Client: My target is bacterial excinuclease ABC subunit C, or a domain of it: MFFYTYVLLSLKDKRMYTGYTSDLDLRIIQHNKGNVVSTKDRRPLKLIYYEACLSQSSALKREKYLKTTYGKRYLKNRINFEEIITQGKGSC

The starting antibody Fv is: VH: QVQLVQSGAEVKKPGASVKVSCKAFGYTFTSYLIHWVRQAPGQGLEWVGWIYPGKGFTKYAQKFQGRVTMTRDTSISTAYMELSRLRSDDTAVYYCARTDYIYYTGDLTVWGQGTMVTVSS VL: DIQMTQSPSSVSASVGDRVTIACRASQDISILLNWYQQRPGKAPQLLIYAASNLQSGVPSRFSGSGSGTDFTLTINSLQPEDFATYYCQQDSNWYVTFGGGTKLEIK

Co-folded model of the target and the binder:
Amino acid sequence: MFFYTYVLLSLKDKRMYTGYTSDLDLRIIQHNKGNVVSTKDRRPLKLIYYEACLSQSSALKREKYLKTTYGKRYLKNRINFEEIITQGKGSC
Amino acid sequence: QVQLVQSGAEVKKPGASVKVSCKAFGYTFTSYLIHWVRQAPGQGLEWVGWIYPGKGFTKYAQKFQGRVTMTRDTSISTAYMELSRLRSDDTAVYYCARTDYIYYTGDLTVWGQGTMVTVSS
Amino acid sequence: DIQMTQSPSSVSASVGDRVTIACRASQDISILLNWYQQRPGKAPQLLIYAASNLQSGVPSRFSGSGSGTDFTLTINSLQPEDFATYYCQQDSNWYVTFGGGTKLEIK
Repeated sequence: MFFYTYVLLSLKDKRMYTGYTSDLDLRIIQHNKGNVVSTKDRRPLKLIYYEACLSQSSALKREKYLKTTYGKRYLKNRINFEEIITQGKGSC
Repeated sequence: QVQLVQSGAEVKKPGASVKVSCKAFGYTFTSYLIHWVRQAPGQGLEWVGWIYPGKGFTKYAQKFQGRVTMTRDTSISTAYMELSRLRSDDTAVYYCARTDYIYYTGDLTVWGQGTMVTVSS
Repeated sequence: DIQMTQSPSSVSASVGDRVTIACRASQDISILLNWYQQRPGKAPQLLIYAASNLQSGVPSRFSGSGSGTDFTLTINSLQPEDFATYYCQQDSNWYVTFGGGTKLEIK
């Protein structure tokens, strides 16, 4: 069973949200249907990054790291946010 | 190629039920919401409900609560909408539609060809 | 239920004209509004999502604006293929609703 550390981009405010889940697809649907308090007012949200591993504790540890200044810098270096923001039209 | 292919036209009498199918091609069926939207002749679009095929979760418009059931068969990538106790004002084209991005929930970009359901006495 | 009211219900215009279509929600839906075009005999096609974002492949003469309860779709320099019916649609909760539609006819 895989565990996921994931990053969403808000199309409303252009800022990231980092989370953890054991069911990635359902969790993102919950975010976009307004069932997650921390992201309800930031919708719609686009999944821009995730990691999957067989260790729940490792996924939770990774979530904590990606929320730090260093983790956010890692994401900015890995992910082309300008391309993703303009991709609101569905291109990769 | 991503597409949704629906079952053929149906003619029903009042009080009967109809079950429309929507077969998905070219994508991971369990990951995207499927919406059902109907359009009576000369009228606007009316949302019936959605299903999340991965878990089978559904939501129905209040107008259809108690008369509609949405199901899926993941082994053949097919969604179903069953509407019971049909009335003449249920005469419409019924569409299935999929969201564009797997995590958005209402931006419907992939539509089936529509299924005409005619309810006549 | 969130009610969506479109105005006008129909409009006549000529090729090259600029047209605006309004959509009002009965409660605050943030930017969670989509616009669709439906040509006769065809399924709807998504034009605009999240109030102002142009769907891939949609011409730049289409634009959307608004937030909260009041939204507009603008079509600049109408083309012959733009004569169709337009629908707004909210997706701010578990339940989706469409506006009543605006039929755009050639003058």

How does it sit on the target?

Consultant: Every structure and outcome here comes from computation, not from experiment. Numbering runs sequentially along each chain. Binder residues carry VH or VL, and unprefixed residues belong to the target.

VH Y52, VH F57 and VH Y103 lie against the target helix running from D25 to K33. VH Y101 rests on the strand residues K46 and L47. VH Y104, VL I31 and VL L32 gather around P44 in a loop, while VL W94 covers K33 and N35.

Client: What is your verdict on the first trial, VH Y104->Q + VL S30->E?

Consultant: VH Y104 lies against L11, P44 and K46, and VL S30 hydrogen-bonds to K12. Very unfavourable: predicted binding falls sharply, and no reliable pose emerges. Glutamine probably cannot replace the ring's broad packing surface, though either swap could be responsible.

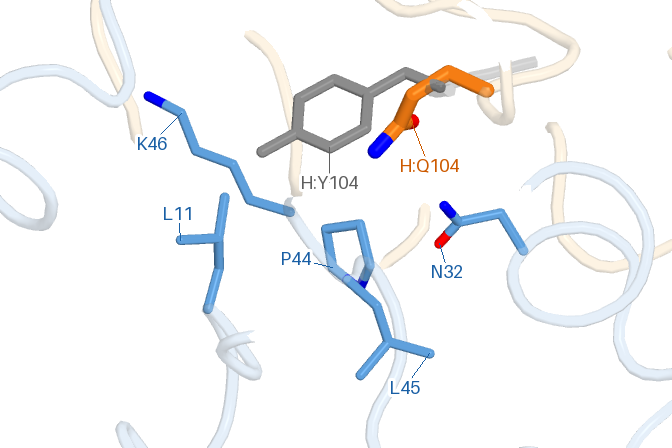
VH Y104->Q is overlaid on the earlier pose, with the old side chain gray, the new one orange, and target L11, P44 and K46 blue. These views use one predicted model apiece and draw its polar contacts as dashes; a bond that most other predictions lack is treated as absent in the text.

Client: Would you keep or drop VH Y103->F + VL S30->G?

Consultant: VH Y103 hydrogen-bonds to D25 and contacts I28, N32 and L47; VL S30 bonds to K12. Drop it, as predicted binding suffers badly. The binder cannot be placed with confidence. Each swap removes a hydroxyl, so lost hydrogen bonding is a plausible cause.

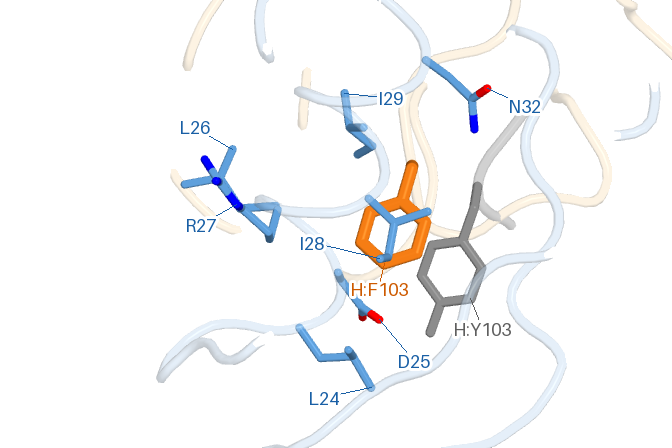
VH Y103->F is overlaid on the earlier pose near target D25, I28 and N32.

Client: Predict the effect of VH K55->R + VL Q55->W on complex formation.

Consultant: VH K55 forms a salt bridge with D23, and VL Q55 grazes K89. Complex formation is predicted to be favoured, making this the best design so far. The arginine keeps the bridge, the new tryptophan brushes G88 and G90, and VL W94 gains packing against I29. Arginine's broader charged group may suit D23, but neither swap is tested alone.

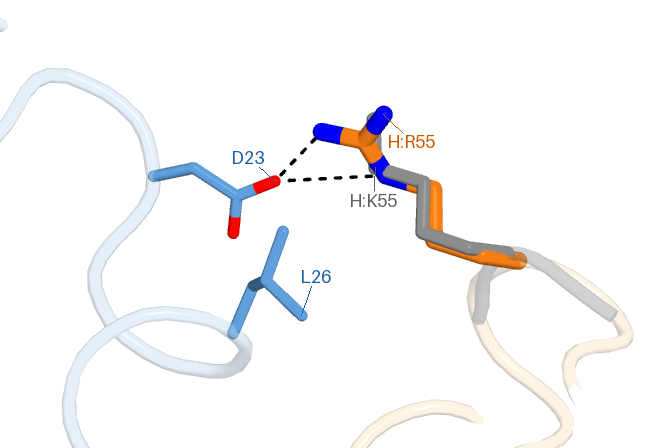
VH K55->R is shown beside target D23 and L26.

Client: Is binding up, down or flat after VL I31->W + VL D91->W?

Consultant: VL I31 rests on K12 and P44, and VL D91 pairs with the charge of K33. Far down, in the prediction, with no dependable pose. The bulky rings may crowd the interface, and tryptophan cannot supply that salt bridge.

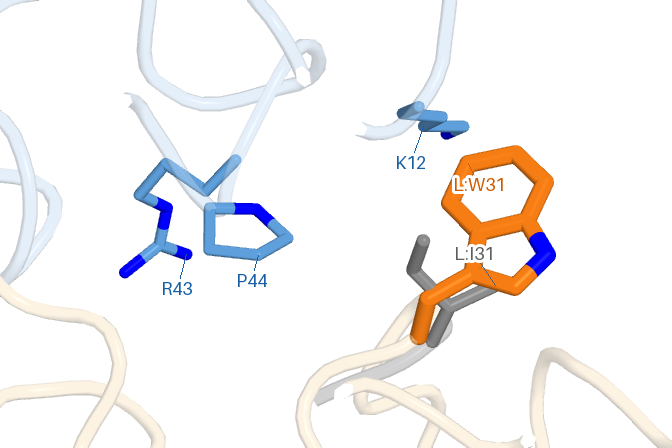
VL I31->W is overlaid on the earlier pose near target K12, R43 and P44.

Client: True or false: VH P53->T + VH Y101->I + VL W55->R binds less tightly than the best design so far.

Consultant: VH P53 has no stable contact, VH Y101 now leans on K46, and VL W55 skims G88 and G90. False: it is predicted to bind more tightly, and all these swaps carry forward.

VH I101 meets I29, N32 and K33, with a backbone hydrogen bond to N32. VH I102 gains packing on D25 and I28 and a backbone-to-backbone bond with L47, although VH T105 loses its packing on K33. The other swapped residues make little or no contact. A compact hydrophobic side chain may help CDR-H3 settle between helix and strand, but the credit belongs to the combination.

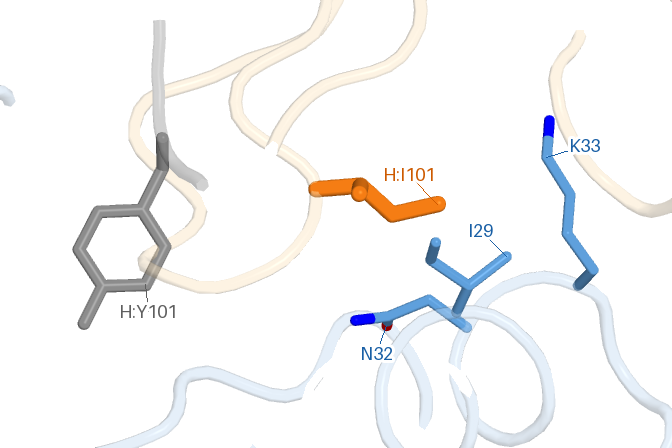
VH Y101->I is shown near target I29, N32 and K33, with the old binder overlaid on the new pose.

Client: Should VH S31->N + VH I101->N + VL Y49->F keep, gain or lose binding?

Consultant: VH S31 hydrogen-bonds to D25, VH I101 holds the helix as just described, and VL Y49 bonds to the backbone of G88. It is expected to lose binding. VH N31 only grazes D25, VL F49 lies on K89, and VH N101 makes no lasting contact. VH I102 also lets go of I28 and L47, suggesting that a polar neighbour unsettles the loop.

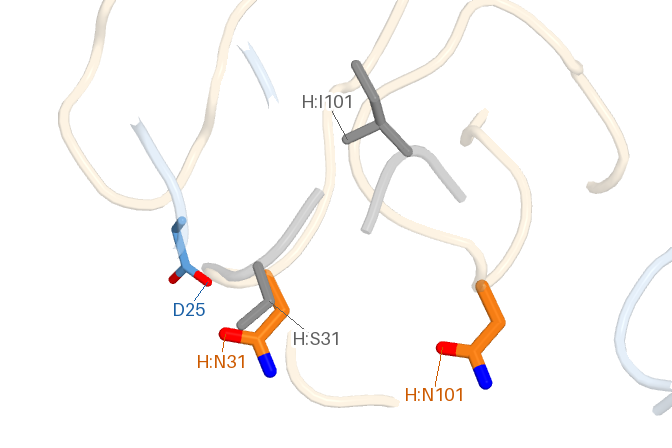
VH I101->N + VH S31->N is shown near target D25, with the old binder overlaid on the new pose.

Client: How do you judge VH Y104->L + VL S56->M?

Consultant: VH Y104 covers L11, P44 and K46, while VL S56 lightly touches G88 to G90. Unfavourable: modelled binding goes down. The pose shifts, with VH L104 moving to I28 and VH I101 losing I29 and N32. VL M56 gains a backbone bond with K89 and packing on C92, apparently too little to compensate. Hydrophobicity alone seems insufficient at VH 104.

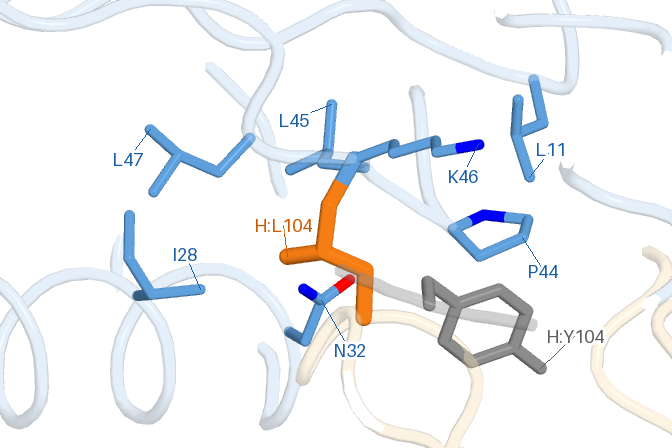
VH Y104->L is shown among target L11, I28, P44 and K46.

Client: Is VH Y52->N + VH I102->E one to keep or drop?

Consultant: VH Y52 sits against D25 and I29, and VH I102 against D25, I28 and L47. Drop it: computed binding is far weaker, and the pose is uncertain. Glutamate would put a negative charge beside D25 and hydrophobic side chains, while asparagine gives up aromatic packing. Both probably hurt.

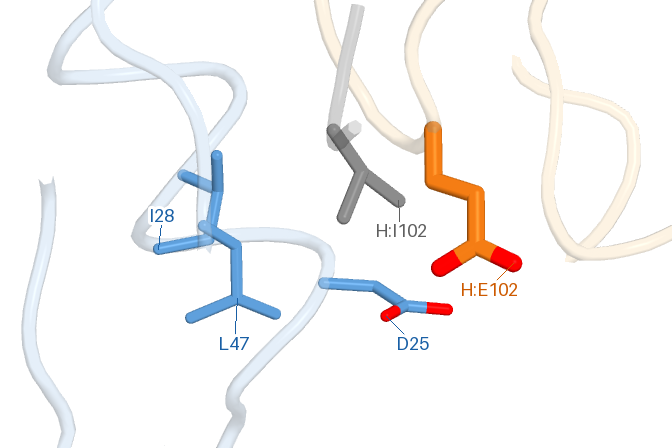
VH I102->E is overlaid on the earlier pose near target D25, I28 and L47.

Client: What happens to complex formation with VH L33->K + VL R55->E?

Consultant: VH L33 just reaches I29 and K33, and VL R55 brushes G88 and K89. Complex formation is predicted to be strongly disfavoured. There is no trustworthy pose to interpret, but a lysine close to target K33 could be repelled.

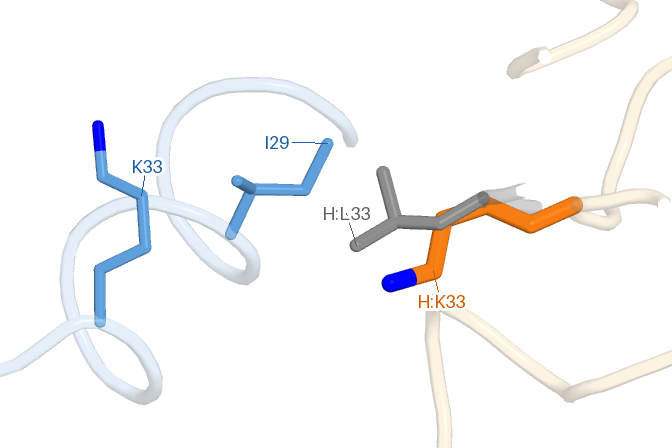
VH L33->K is shown beside target I29 and K33.

Client: Up, down or flat for VH R55->K + VL S92->D + VL W94->T?

Consultant: VH R55 bridges to D23, and the VL S92 backbone bonds to R43. VL W94 covers I29, K33 and N35, hydrogen-bonding to the last. Predicted binding is down. The lysine keeps its bridge and VL D92 adds one to R43, but VL T94 has no stable contact, and CDR-H3 loses contacts with N32 and D25. Losing the large ring probably outweighs the new charge pair.

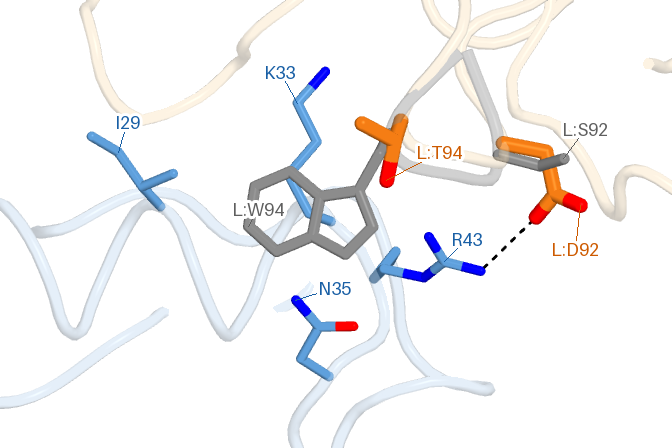
VL W94->T + VL S92->D is shown with target I29, K33, N35 and R43.

Client: True or false: VL L54->Y + VL R55->Q weakens binding relative to the best design so far.

Consultant: Both old residues only skim G88 and K89. False: predicted binding is tighter, and this becomes the best design so far. Neither new residue contacts the target steadily, and VL 55 is back to its starting glutamine. Elsewhere, VH R55 adds a salt bridge to D25. The benefit may be indirect, since the local contacts do not explain it.

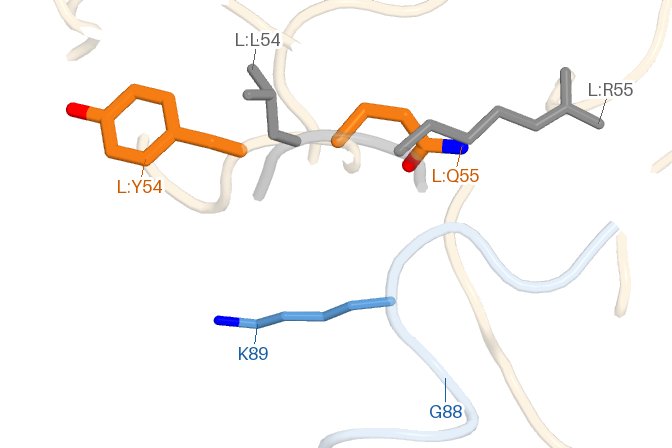
VL L54->Y + VL R55->Q is shown near target G88 and K89.

Client: Do you expect VH Y104->P + VL I31->W to keep, gain or lose binding?

Consultant: Both old residues press on P44, with VH Y104 also on L11 and K46, and VL I31 on K12. A large loss is expected. In a shifted pose, VH P104 meets N32 and VL W31 retains only K12. VH Y103 and VH D107 pick up K89, but VH I101 loses N32. Proline may distort the loop, and uncovering P44 probably costs too.

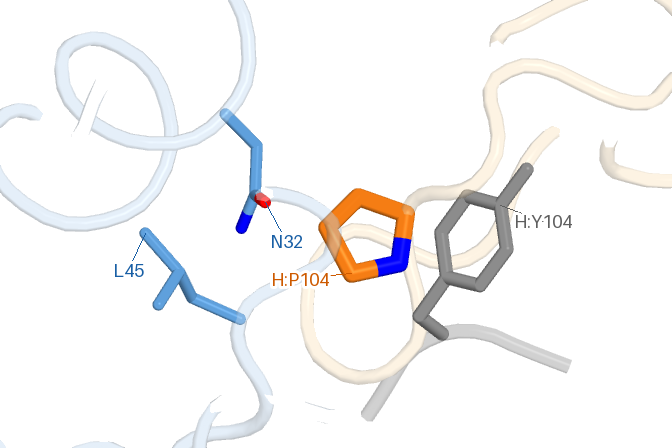
VH Y104->P is shown near target N32 and L45, with the old binder overlaid on the new pose.

Client: Your verdict on VH V110->I + VL S92->R + VL N93->D?

Consultant: VH V110 has no regular contact, while VL S92 and VL N93 bond through their backbones to R43 and K33 respectively. Very unfavourable: predicted binding drops steeply. Those backbone bonds survive, and VH T109 gains K89, but VH R55 loses D25, VH Y103 its bond to K46, and VH Y104 its packing on L11. Arginine beside R43 may be repelled, though the cause is unclear.

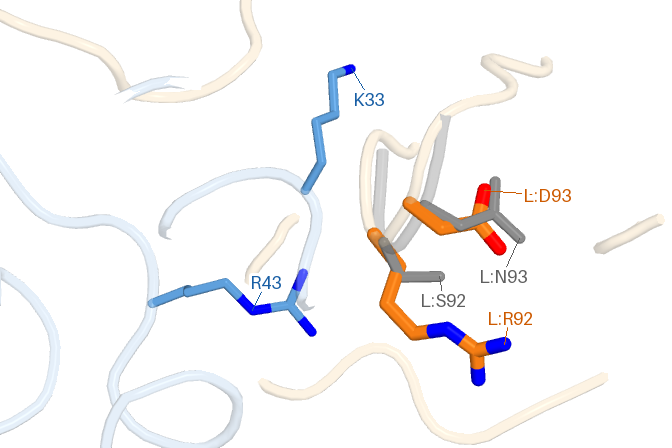
VL S92->R + VL N93->D is shown beside target K33 and R43.

Client: Keep or drop VH S31->D + VL Q55->R + VL S92->D?

Consultant: Of the old residues, only VL S92 now has a steady contact, its backbone bond to R43. Drop it: modelled binding suffers greatly. Yet VL D92 keeps that bond and adds a salt bridge, VL R55 grazes K89 and G90, and VH D31 stays unengaged. These contacts do not explain the loss.

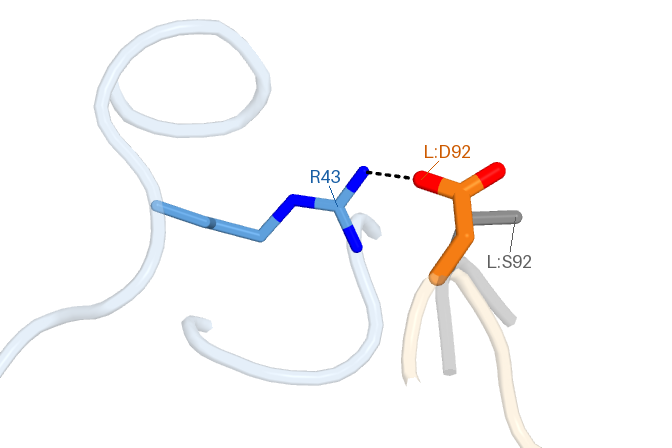
VL S92->D is shown next to target R43.

Client: What do you predict for complex formation with VL I31->Y + VL L32->Y + VL N53->F?

Consultant: VL I31 lies on K12 and P44, VL L32 lies on R43 and P44, and VL N53 brushes K14. It is predicted to be heavily disfavoured, with no convincing pose. The space around P44 may be too tight for added rings.

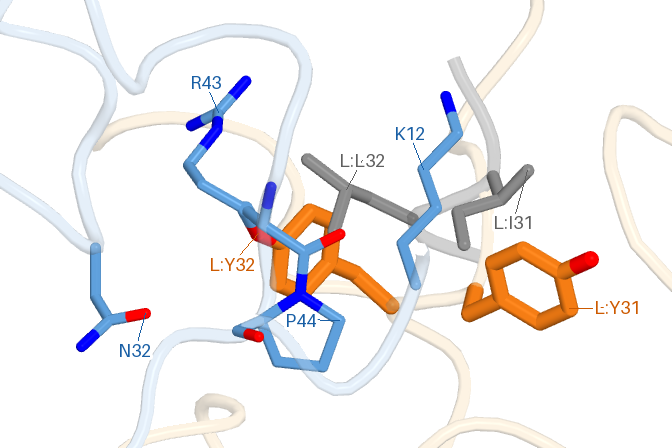
VL I31->Y + VL L32->Y is shown with target K12, N32, R43 and P44.

Client: Does binding go up, go down or stay flat with VL L32->Y + VL S92->D?

Consultant: Both old residues contact R43, and VL L32 also meets P44. Sharply down, as computed, and the placement is unreliable. Tyrosine may be too large here, but both swaps appear in other losing trials, so the blame cannot be assigned.

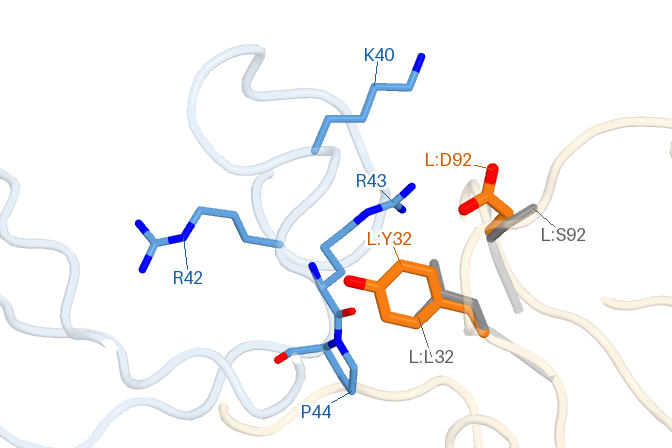
VL L32->Y + VL S92->D is overlaid on the earlier pose near target R43 and P44.

Client: True or false: VH Y52->I + VL I31->Y binds less tightly than the best design so far.

Consultant: VH Y52 rests on D25 and I29 and now hydrogen-bonds to D25; VL I31 contacts K12 and P44. True: it is predicted to bind far less tightly. VH I52 still meets D25, L26 and I29, and VL Y31 meets R43 and P44. However, the pose moves, VH R55 loses its salt bridges, and VH I101 loses its bond to N32. The missing VH hydroxyl or the added VL bulk could drive that shift.

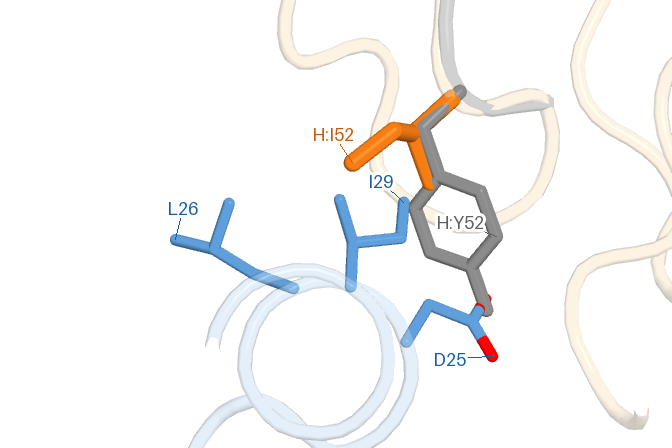
VH Y52->I is shown near target D25, L26 and I29, with the old binder overlaid on the new pose.

Client: Is VH T28->I + VH F57->L + VH I101->F likely to keep, gain or lose binding?

Consultant: VH T28 has no persistent contact, VH F57 covers L26, and VH I101 fits against I29 and N32. It is expected to lose a great deal. The pose changes: VH L57 leaves L26, VH F101 merely grazes D25, and VH I102 loses D25 and I28. A ring may fit poorly at VH 101, while leucine may lack the reach needed at VH 57.

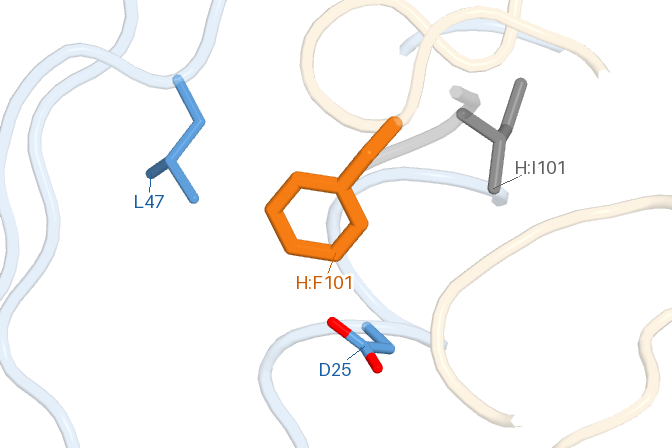
VH I101->F is shown near target D25 and L47, with the old binder overlaid on the new pose.

Client: Which design is best overall?

Consultant: The one from the eleventh trial, which differs from the start by VH P53->T + VH K55->R + VH Y101->I + VL L54->Y. Its predicted binding is far better than the start's, and its interface is modelled with confidence.

Its sequence is: VH: QVQLVQSGAEVKKPGASVKVSCKAFGYTFTSYLIHWVRQAPGQGLEWVGWIYTGRGFTKYAQKFQGRVTMTRDTSISTAYMELSRLRSDDTAVYYCARTDIIYYTGDLTVWGQGTMVTVSS VL: DIQMTQSPSSVSASVGDRVTIACRASQDISILLNWYQQRPGKAPQLLIYAASNYQSGVPSRFSGSGSGTDFTLTINSLQPEDFATYYCQQDSNWYVTFGGGTKLEIK

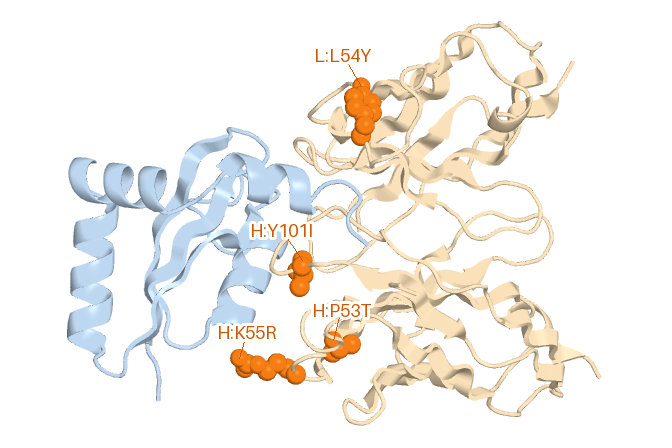
The whole final complex shows the target in pale blue and the binder in pale orange, with side chains that differ from the start as orange spheres.

Client: What does this target want from a binder?

Consultant: Since the swaps come in groups, preferences at single positions are inferences. Along the helix, the predictions favour arginine at VH 55 for D23 and D25, aromatic rings at VH 52 and VH 57, and tryptophan at VL 94 over I29, K33 and N35. Isoleucines at VH 101 and VH 102 combine compact packing with backbone bonds to N32 and L47, while VH Y103 holds the strand. Around P44, they favour tyrosine at VH 104 with aliphatic side chains at VL 31 and VL 32.

They disfavour rings at those VL positions, polar or aromatic replacements for VH I101, and new charges at VH 33, VH 102 or VL 92. Preserving the fit on the helix, the strand and P44 is predicted to matter more than an extra contact with R43 or K89.